Reshaping a minibinder for a DUF600 family protein

A site on the DUF600 family protein from Rossellomorea marisflavi posed a mixed chemical problem. A phenylalanine-rich strand lay among helices bearing both greasy and acidic side chains, so a binder had to cover nonpolar surface without leaving buried polar groups unpaired. All structures here were computed rather than measured, and every effect on binding is a prediction drawn from them.

Target sequence: MKLETYYSRIAQMISEMIVEEWTEVKVFVEDDGLKFFFFYYLSEETKEWISGSDIVERFDMNEEYHEQFEDELSFCISDFKKEYETEFGDAWTCFQMSFLPDGRFDVSYYYEKNPFGPIVTGIAWEYEHLGIKQENDPFYQKLLKEYLDSKAQGKSYPFLSPIKLR

Starting minibinder, 67 residues: DEIEEQVESVLKILKKRMRGSDIDIEGSDDKDNPFYKALENYLKAREEGEEPEDNSEPGKLVEYLFQ

Folding the sequences together gives this model.
């Protein structure tokens, strides 16, 4: 079945984009009308989570060369969603994947409409998965507070729960 | 000023999205860029407690981003 090959294709494409040693990758895909996706990797050297969108600047890479990998990843994600819908007759709104260099991985799917737009969803995901708070950015903090207040009121957000690879 | 800082904060968040996402913010650091203007107007309206209405493509995108 082709679905499992998509996990390895996504992991391989992302691994080829990362040009330093890393210990974990986390991928988030949101497609609830408009597609938004990103990944972070944990740098082995610095022990920091690095956004996939920062790789070009971090390593002073040729932007056009890097963009080819990004385009292929985007096409792969779109093909994956189409194949998923064909196989199961259902459309996920969020897909999450975490993987290690040794090939261990985990995935999760969510099918409900997201309660926030992509800005607050992304901030909440970065907080829950990576511990990112951006404490020196007051507006970022204001947006994160919208999520945290909702959570404090007892709302549940399974699509933002971290994936455990143990 | 305060709104400019908010625009810059949002643009940093959006730049974390990969190419091929359904958002195009190339050139959005430019204050004359249509997306920058739509975002600025949205954030001003939000500060004033008003409902922004902007039927342009960038305005519709900004409203979706903050749903």
């Amino acid at each position: 079945m082709k679905l499992e090959t998509y996990y390895s294709r996504i992991a391989q494409m992302i691994s080829e984009m990362i040009v330093e040693e890393w210990t974990e990758v986390k991928v988030f895909v949101e497609d609830d009308g408009l597609k938004f996706f990103f990944f972070y990797y944990l740098s082995e050297e610095t022990k920091e989570w690095i956004s996939g969108s920062d790789i070009v600047e971090r390593f002073d890479m040729n932007e056009e060369y890097h963009e080819q990998f990004e385009d292929e990843l985007s096409f792969c994600i779109s093909d994956f969603k189409k194949e998923y819908e064909t196989e199961f007759g259902d459309a996920w709104t969020c897909f999450q994947m975490s993987f290690l260099p040794d090939g261990r991985f985990d995935v999760s799917y969510y099918y409900e409409k997201n309660p926030f737009g992509p800005i607050v969803t992304g901030i909440a995901w970065e907080y829950e998965h990576l511990g990112i708070k951006q404490e020196n950015d007051p507006f970022y903090q204001k947006l994160l507070k919208e999520y945290l207040d909702s959570k404090a009121q007892g709302k549940s957000y399974p699509f933002l729960s971290p994936i455990k690879l143990r | 000023d305060e709104i400019e800082e908010q625009v810059e904060s949002v643009l940093k968040i959006l730049k974390k999205r990969m190419r091929g996402s359904d958002i195009d913010i190339e050139g959005s650091d430019d204050k004359d860029n249509p997306f920058y203007k739509a975002l600025e107007n949205y954030l001003k309206a939000r500060e004033e407690g008003e409902e922004p209405e902007d039927n342009s493509e960038p305005g519709k995108l900004v409203e979706y981003l903050f749903q």

The binder reached the target mainly through its first helix, the following loop and the end of its third helix. A script made each mutant from the best design so far, called the parent sequence, against which it was then compared. Residues belong to the binder unless identified as the target's.

The first mutant, p.Met18Lys, left predicted affinity about the same. In the loop, Met18 had touched target Phe37, Phe38, Phe39, Gly52, Ser53 and Glu70. Lysine retained only target Phe37, including their backbone hydrogen bond, and target Glu70, suggesting that the wider packing was dispensable. The edit was not kept.

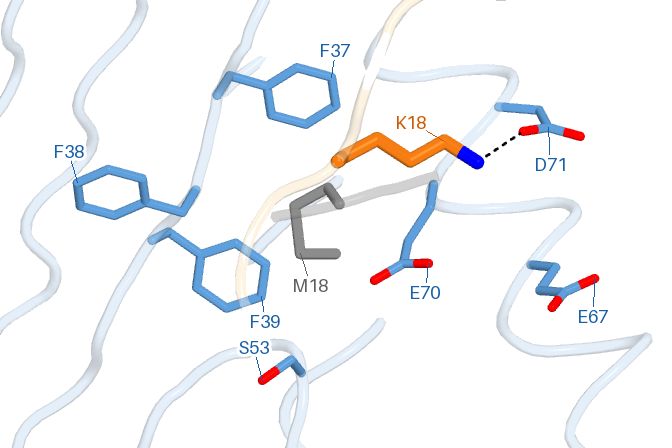
The p.Met18Lys edit near target Phe37, Phe39 and Glu70, with the old side chain gray, the new one orange and target residues blue. Here and below, any dashes link polar atoms that lie close in one sampled model; some don't hold up in repeat predictions, and the text doesn't count them.

With p.Ser9Asp/p.Leu65Met, the modelled interaction got weaker, and the pair was dropped. Ser9, in the first helix, had hydrogen-bonded to target Asp137 and touched target Phe139; aspartate held neither, perhaps through charge repulsion. In the third helix, Met65 kept the backbone bond to target Ile119 but lost target Phe36. Either edit could have been responsible.

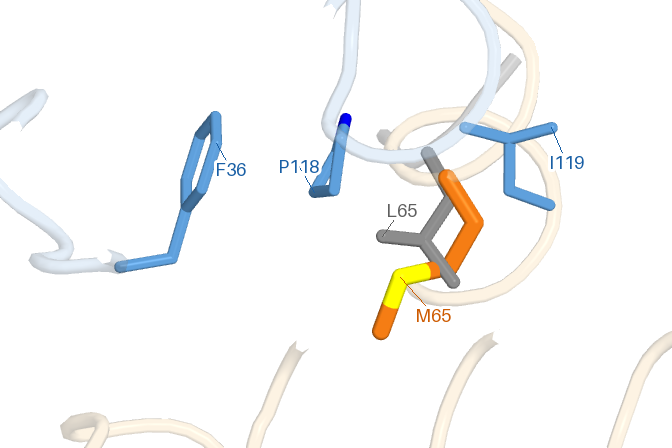
The p.Leu65Met edit beside target Phe36, Pro118 and Ile119.

The mutant p.Val10Thr/p.Asn33Ser was predicted to stabilize the complex and became the parent sequence. Threonine, similar to valine in shape but carrying a hydroxyl, moved this first-helix contact from target Phe139 to target Ile119. Loop position 33 had no lasting contact before or after, while Arg19 gained a backbone hydrogen bond to target Glu70. Neither edit could be credited alone.

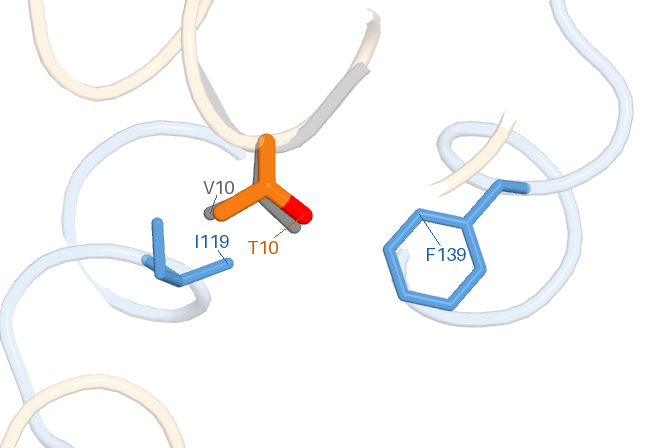
The p.Val10Thr edit with target Ile119 and Phe139.

The edit p.Gln6Met was predicted to be tolerated, without a gain, and was not adopted. Both flexible side chains lay against target Phe139 from the first helix, so the glutamine amide appeared unnecessary.

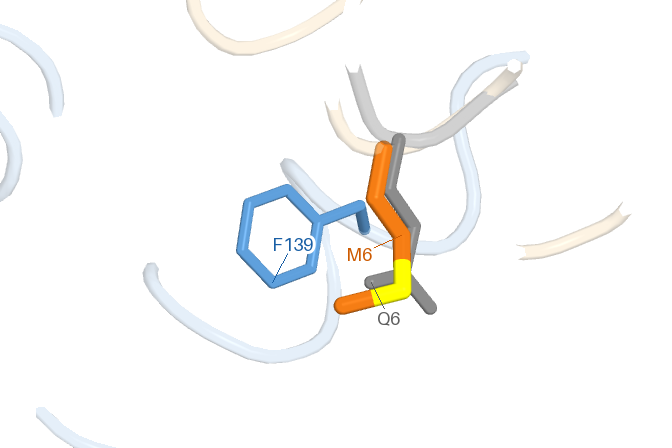
The p.Gln6Met edit next to target Phe139.

For p.Gln6Arg/p.Met18His, predicted affinity fell sharply, and the mutant was discarded. Arg6 still touched target Phe139, but His18 gave up the backbone bond to target Phe37 and lay on target Phe36 and Pro118. Ile13 also lost target Ile119 and Ile123, hinting at a wider disturbance that could not be assigned to one edit.

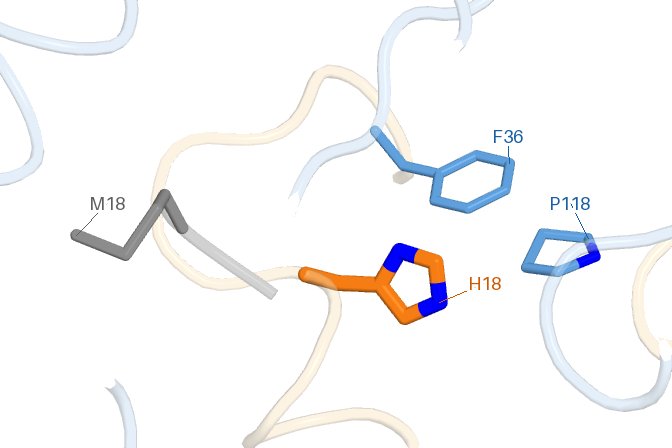
The p.Met18His edit near target Phe36 and Pro118, with the old binder laid onto the new pose.

The pair p.Leu65Asn/p.Phe66Met was predicted to be severely damaging and was rejected. These third-helix positions had covered target Pro118, Ile119 and Phe139, with Leu65 also bonding to the backbone of target Ile119. Neither replacement held a lasting contact. Polar asparagine and flexible methionine together probably made a poor cover for this greasy patch.

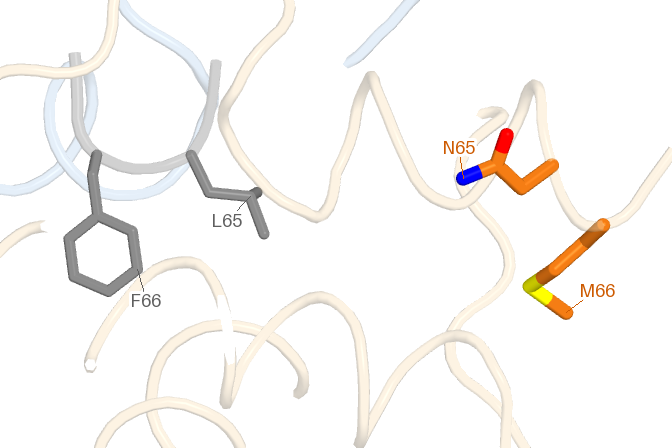
The p.Leu65Asn/p.Phe66Met edits, with no target residue close enough to be drawn.

The mutant p.Gln6Tyr was disfavored by the calculation, leaving the parent sequence in place. Tyrosine kept the contact with target Phe139, but Ser9 lost its bond to target Asp137 and Ile13 left target Ile119 and Ile123. A rigid ring may have displaced the helix where flexible methionine had fitted.

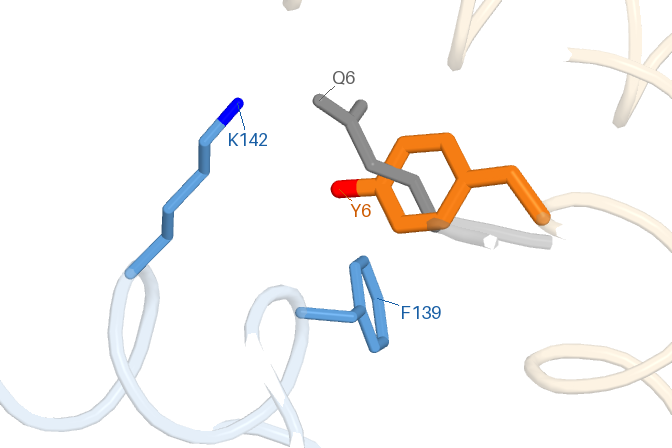
The p.Gln6Tyr edit beside target Phe139 and Lys142.

Together, p.Thr10Asp/p.Arg19Tyr were predicted to destabilize the complex and were not kept. Asp10 left target Ile119 for target Tyr140 and brought its negative charge close to target Asp137. In the loop, Tyr19 surrendered a salt bridge to target Glu67 but reached target Phe39, Gly52 and Ser53 and hydrogen-bonded to target His66. The binder also moved on the target, so repulsion was only one plausible cause.

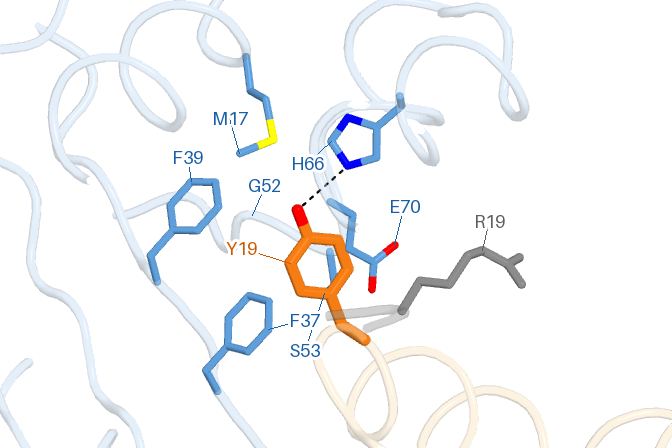
The p.Arg19Tyr edit among target Phe39, Ser53, His66 and Glu70.

With p.Met18Ile, the modelled interaction was essentially unchanged, and the parent sequence stayed. The branched isoleucine held none of methionine's contacts, not even the backbone bond to target Phe37. A new salt bridge from Arg19 to target Glu70, and contact between Leu65 and target Ile119, may have compensated.

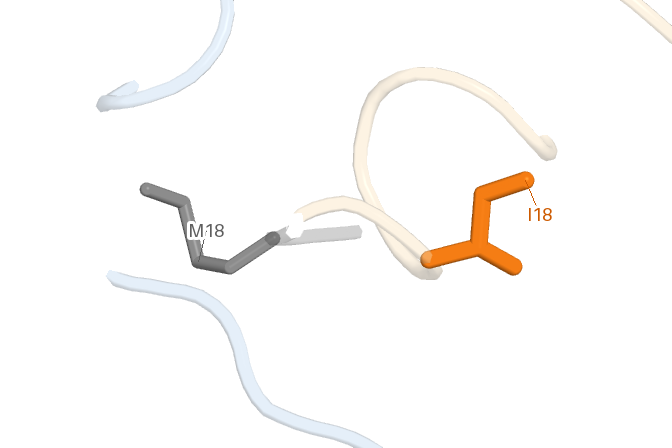
The p.Met18Ile edit, with the old binder laid onto the new pose and no target residue near enough to draw.

The loop edit p.Asp22Ser was predicted to be neutral and was not carried forward. Like aspartate, serine rested against target Leu34 and Lys35 and hydrogen-bonded to the latter's backbone. A small polar side chain apparently sufficed, with or without a charge.

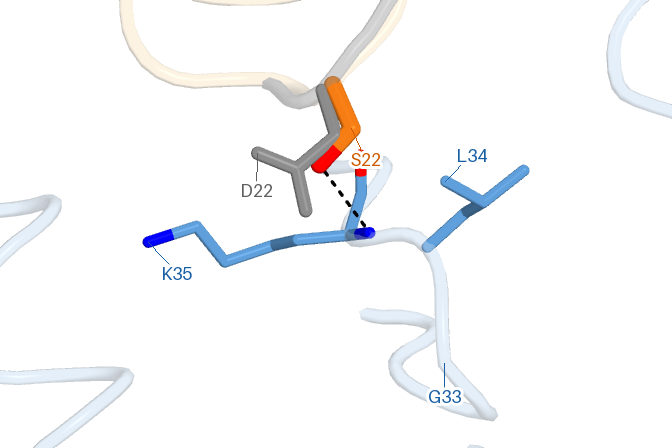
The p.Asp22Ser edit alongside target Gly33, Leu34 and Lys35.

After p.Ser9Met, predicted affinity fell, so serine remained. Methionine still touched target Phe139 but had no hydroxyl to offer target Asp137, and Met18 lost its hold on target Phe37. Both replacements tried at position 9 had removed the same hydrogen bond, suggesting that it helped seat the helix.

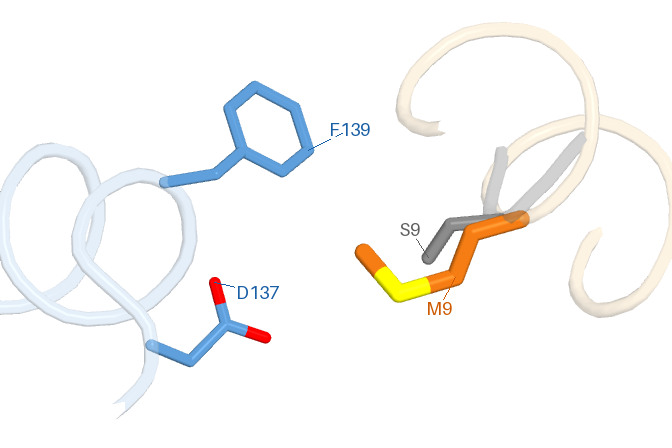
The p.Ser9Met edit near target Asp137 and Phe139, with the old binder laid onto the new pose.

The edit p.Phe66Trp made the modelled interaction weaker and was dropped. Tryptophan kept target Ile119 and Phe139 and added target Leu143, but Leu43, in the second helix, lost target Phe139. The larger ring may have crowded its neighbors, a reminder that an extra contact need not help.

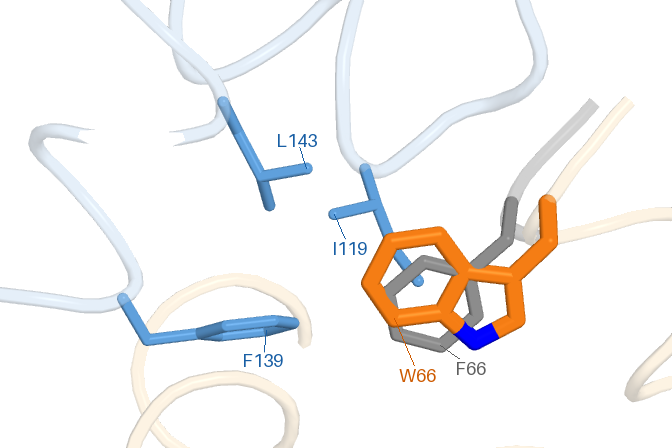
The p.Phe66Trp edit with target Ile119, Phe139 and Leu143.

The mutant p.Thr10Ile/p.Lys16His was strongly disfavored by the calculation and set aside. Ile10 turned from target Ile119 to target Phe139, where the original valine had rested. At the end of the first helix, Lys16 had formed a salt bridge with target Asp54, whereas the shorter, mostly neutral histidine only grazed target Ser53. Losing that charge pair was a likely cost, though it was not tested alone.

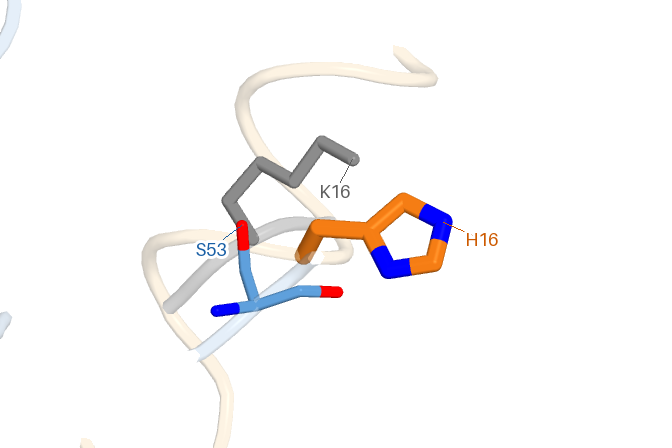
The p.Lys16His edit near target Ser53, with the old binder laid onto the new pose.

With p.Arg19Ser, predicted affinity held about level, and the edit was not adopted. Serine lost the salt bridge to target Glu67 but hydrogen-bonded to target Glu70, while Arg17 gained a salt bridge to target Glu126. The positive charge at position 19 therefore seemed replaceable.

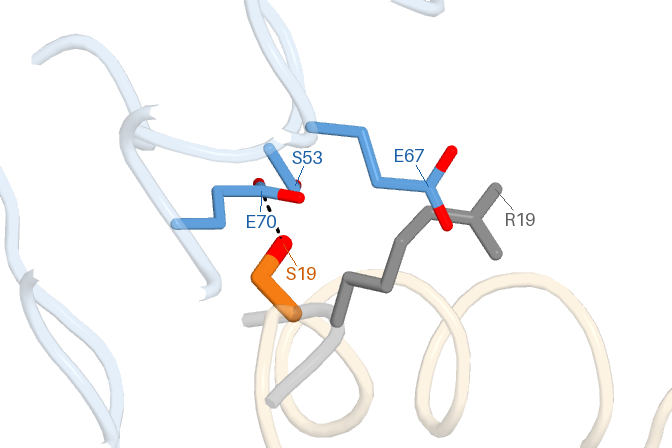
The p.Arg19Ser edit beside target Ser53, Glu67 and Glu70.

At the binder's C-terminal end, p.Tyr64Leu/p.Gln67Trp was predicted to be damaging and was discarded. Leu64 kept target Leu34 but lost target Pro118, the kind of ring against which aromatics often stack. Trp67 reached target Phe116, Val120 and Glu146, hydrogen-bonding to the last, and the backbone bond to target Gly117 passed from position 67 to Phe66. The new contacts apparently did not repay the rearrangement.

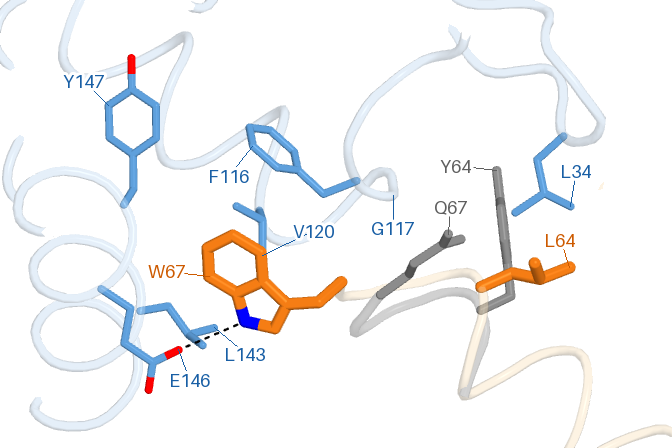
The p.Tyr64Leu/p.Gln67Trp edits among target Leu34, Phe116, Gly117, Val120 and Glu146.

The combination p.Thr10Tyr/p.Phe66Tyr was predicted to destabilize the complex greatly and was rejected. Tyr10 added target Phe139 to threonine's contact with target Ile119, but Tyr66 lost the former and merely brushed the latter. The binder shifted, and Met18 lost its backbone bond to target Phe37. The two bulky rings may have competed for one patch.

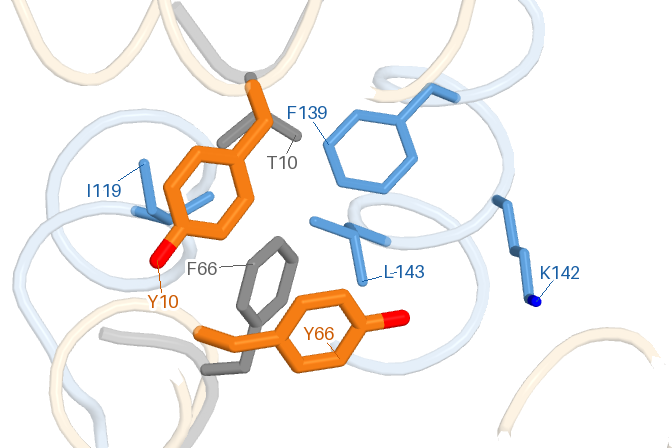
The p.Thr10Tyr/p.Phe66Tyr edits around target Ile119, Phe139, Lys142 and Leu143.

With p.Asp22Trp/p.Phe66Met, the modelled interaction got much weaker, and neither edit was kept. Trp22 touched target Leu34 but lost the hydrogen bonds to target Lys35 that serine had preserved. Met66 retained target Phe139 and let go of target Ile119. Either loss, or both, could have mattered.

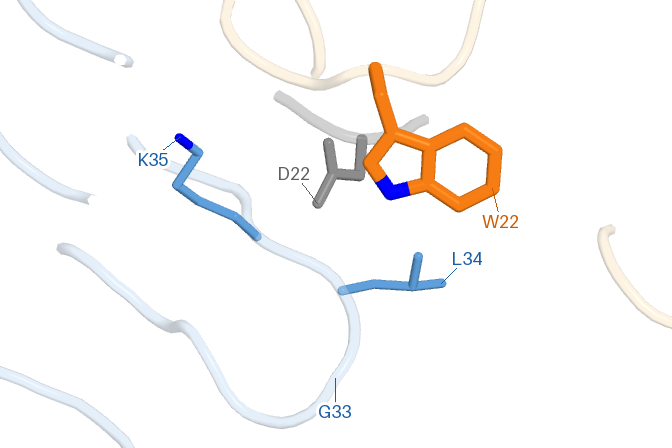
The p.Asp22Trp edit next to target Gly33, Leu34 and Lys35.

For p.Arg19Phe, predicted affinity rose, and this mutant became the parent sequence. Arginine had faced target Glu67 and Glu70, whereas phenylalanine settled on target Phe36 and Pro118, nonpolar partners suited to its ring. Arg17 gained a hydrogen bond to the backbone of target Ile119 and a salt bridge to target Glu126. That bridge had also appeared with Ser19 without a predicted gain, so the new ring packing was the likelier explanation. Tyrosine, tried only alongside Asp10, had lain elsewhere.

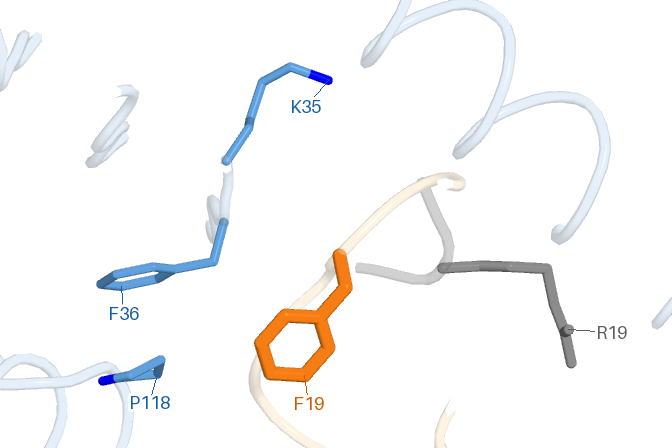
The p.Arg19Phe edit near target Lys35, Phe36 and Pro118, with the old binder laid onto the new pose.

The best design overall carried p.Val10Thr/p.Arg19Phe/p.Asn33Ser, and its modelled interaction was far stronger than that of the starting minibinder.

Final sequence: DEIEEQVESTLKILKKRMFGSDIDIEGSDDKDSPFYKALENYLKAREEGEEPEDNSEPGKLVEYLFQ

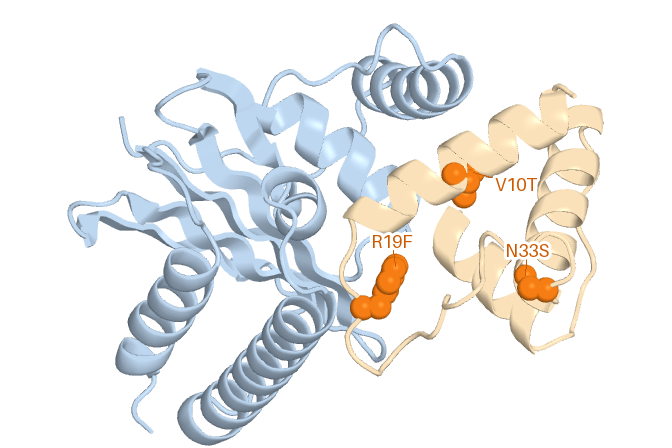
The whole final complex, with the target pale blue, the binder pale orange and side chains that differ from the start as orange spheres.

The predictions favored a binder that covered target Phe36, Pro118, Ile119 and Phe139 with well-fitted hydrophobic side chains: phenylalanine at positions 19 and 66, supported by Ile13, Leu14, Tyr64 and Leu65. Around these they favored small polar residues, with serine at 9 for target Asp137, aspartate or serine at 22 for the backbone of target Lys35, and probably threonine at 10. Lys16 and Arg17 supplied positive charges for target Asp54 and Glu126, although neither was tested alone. Position 6 accepted methionine, and position 18 accepted lysine or isoleucine. The calculations argued against tyrosine at 6, methionine at 9 and tryptophan at 66. Less directly, through paired edits, they also argued against acids near target Asp137, bulky rings at 10 or 22, and giving up Lys16 or the hydrophobic end of the third helix.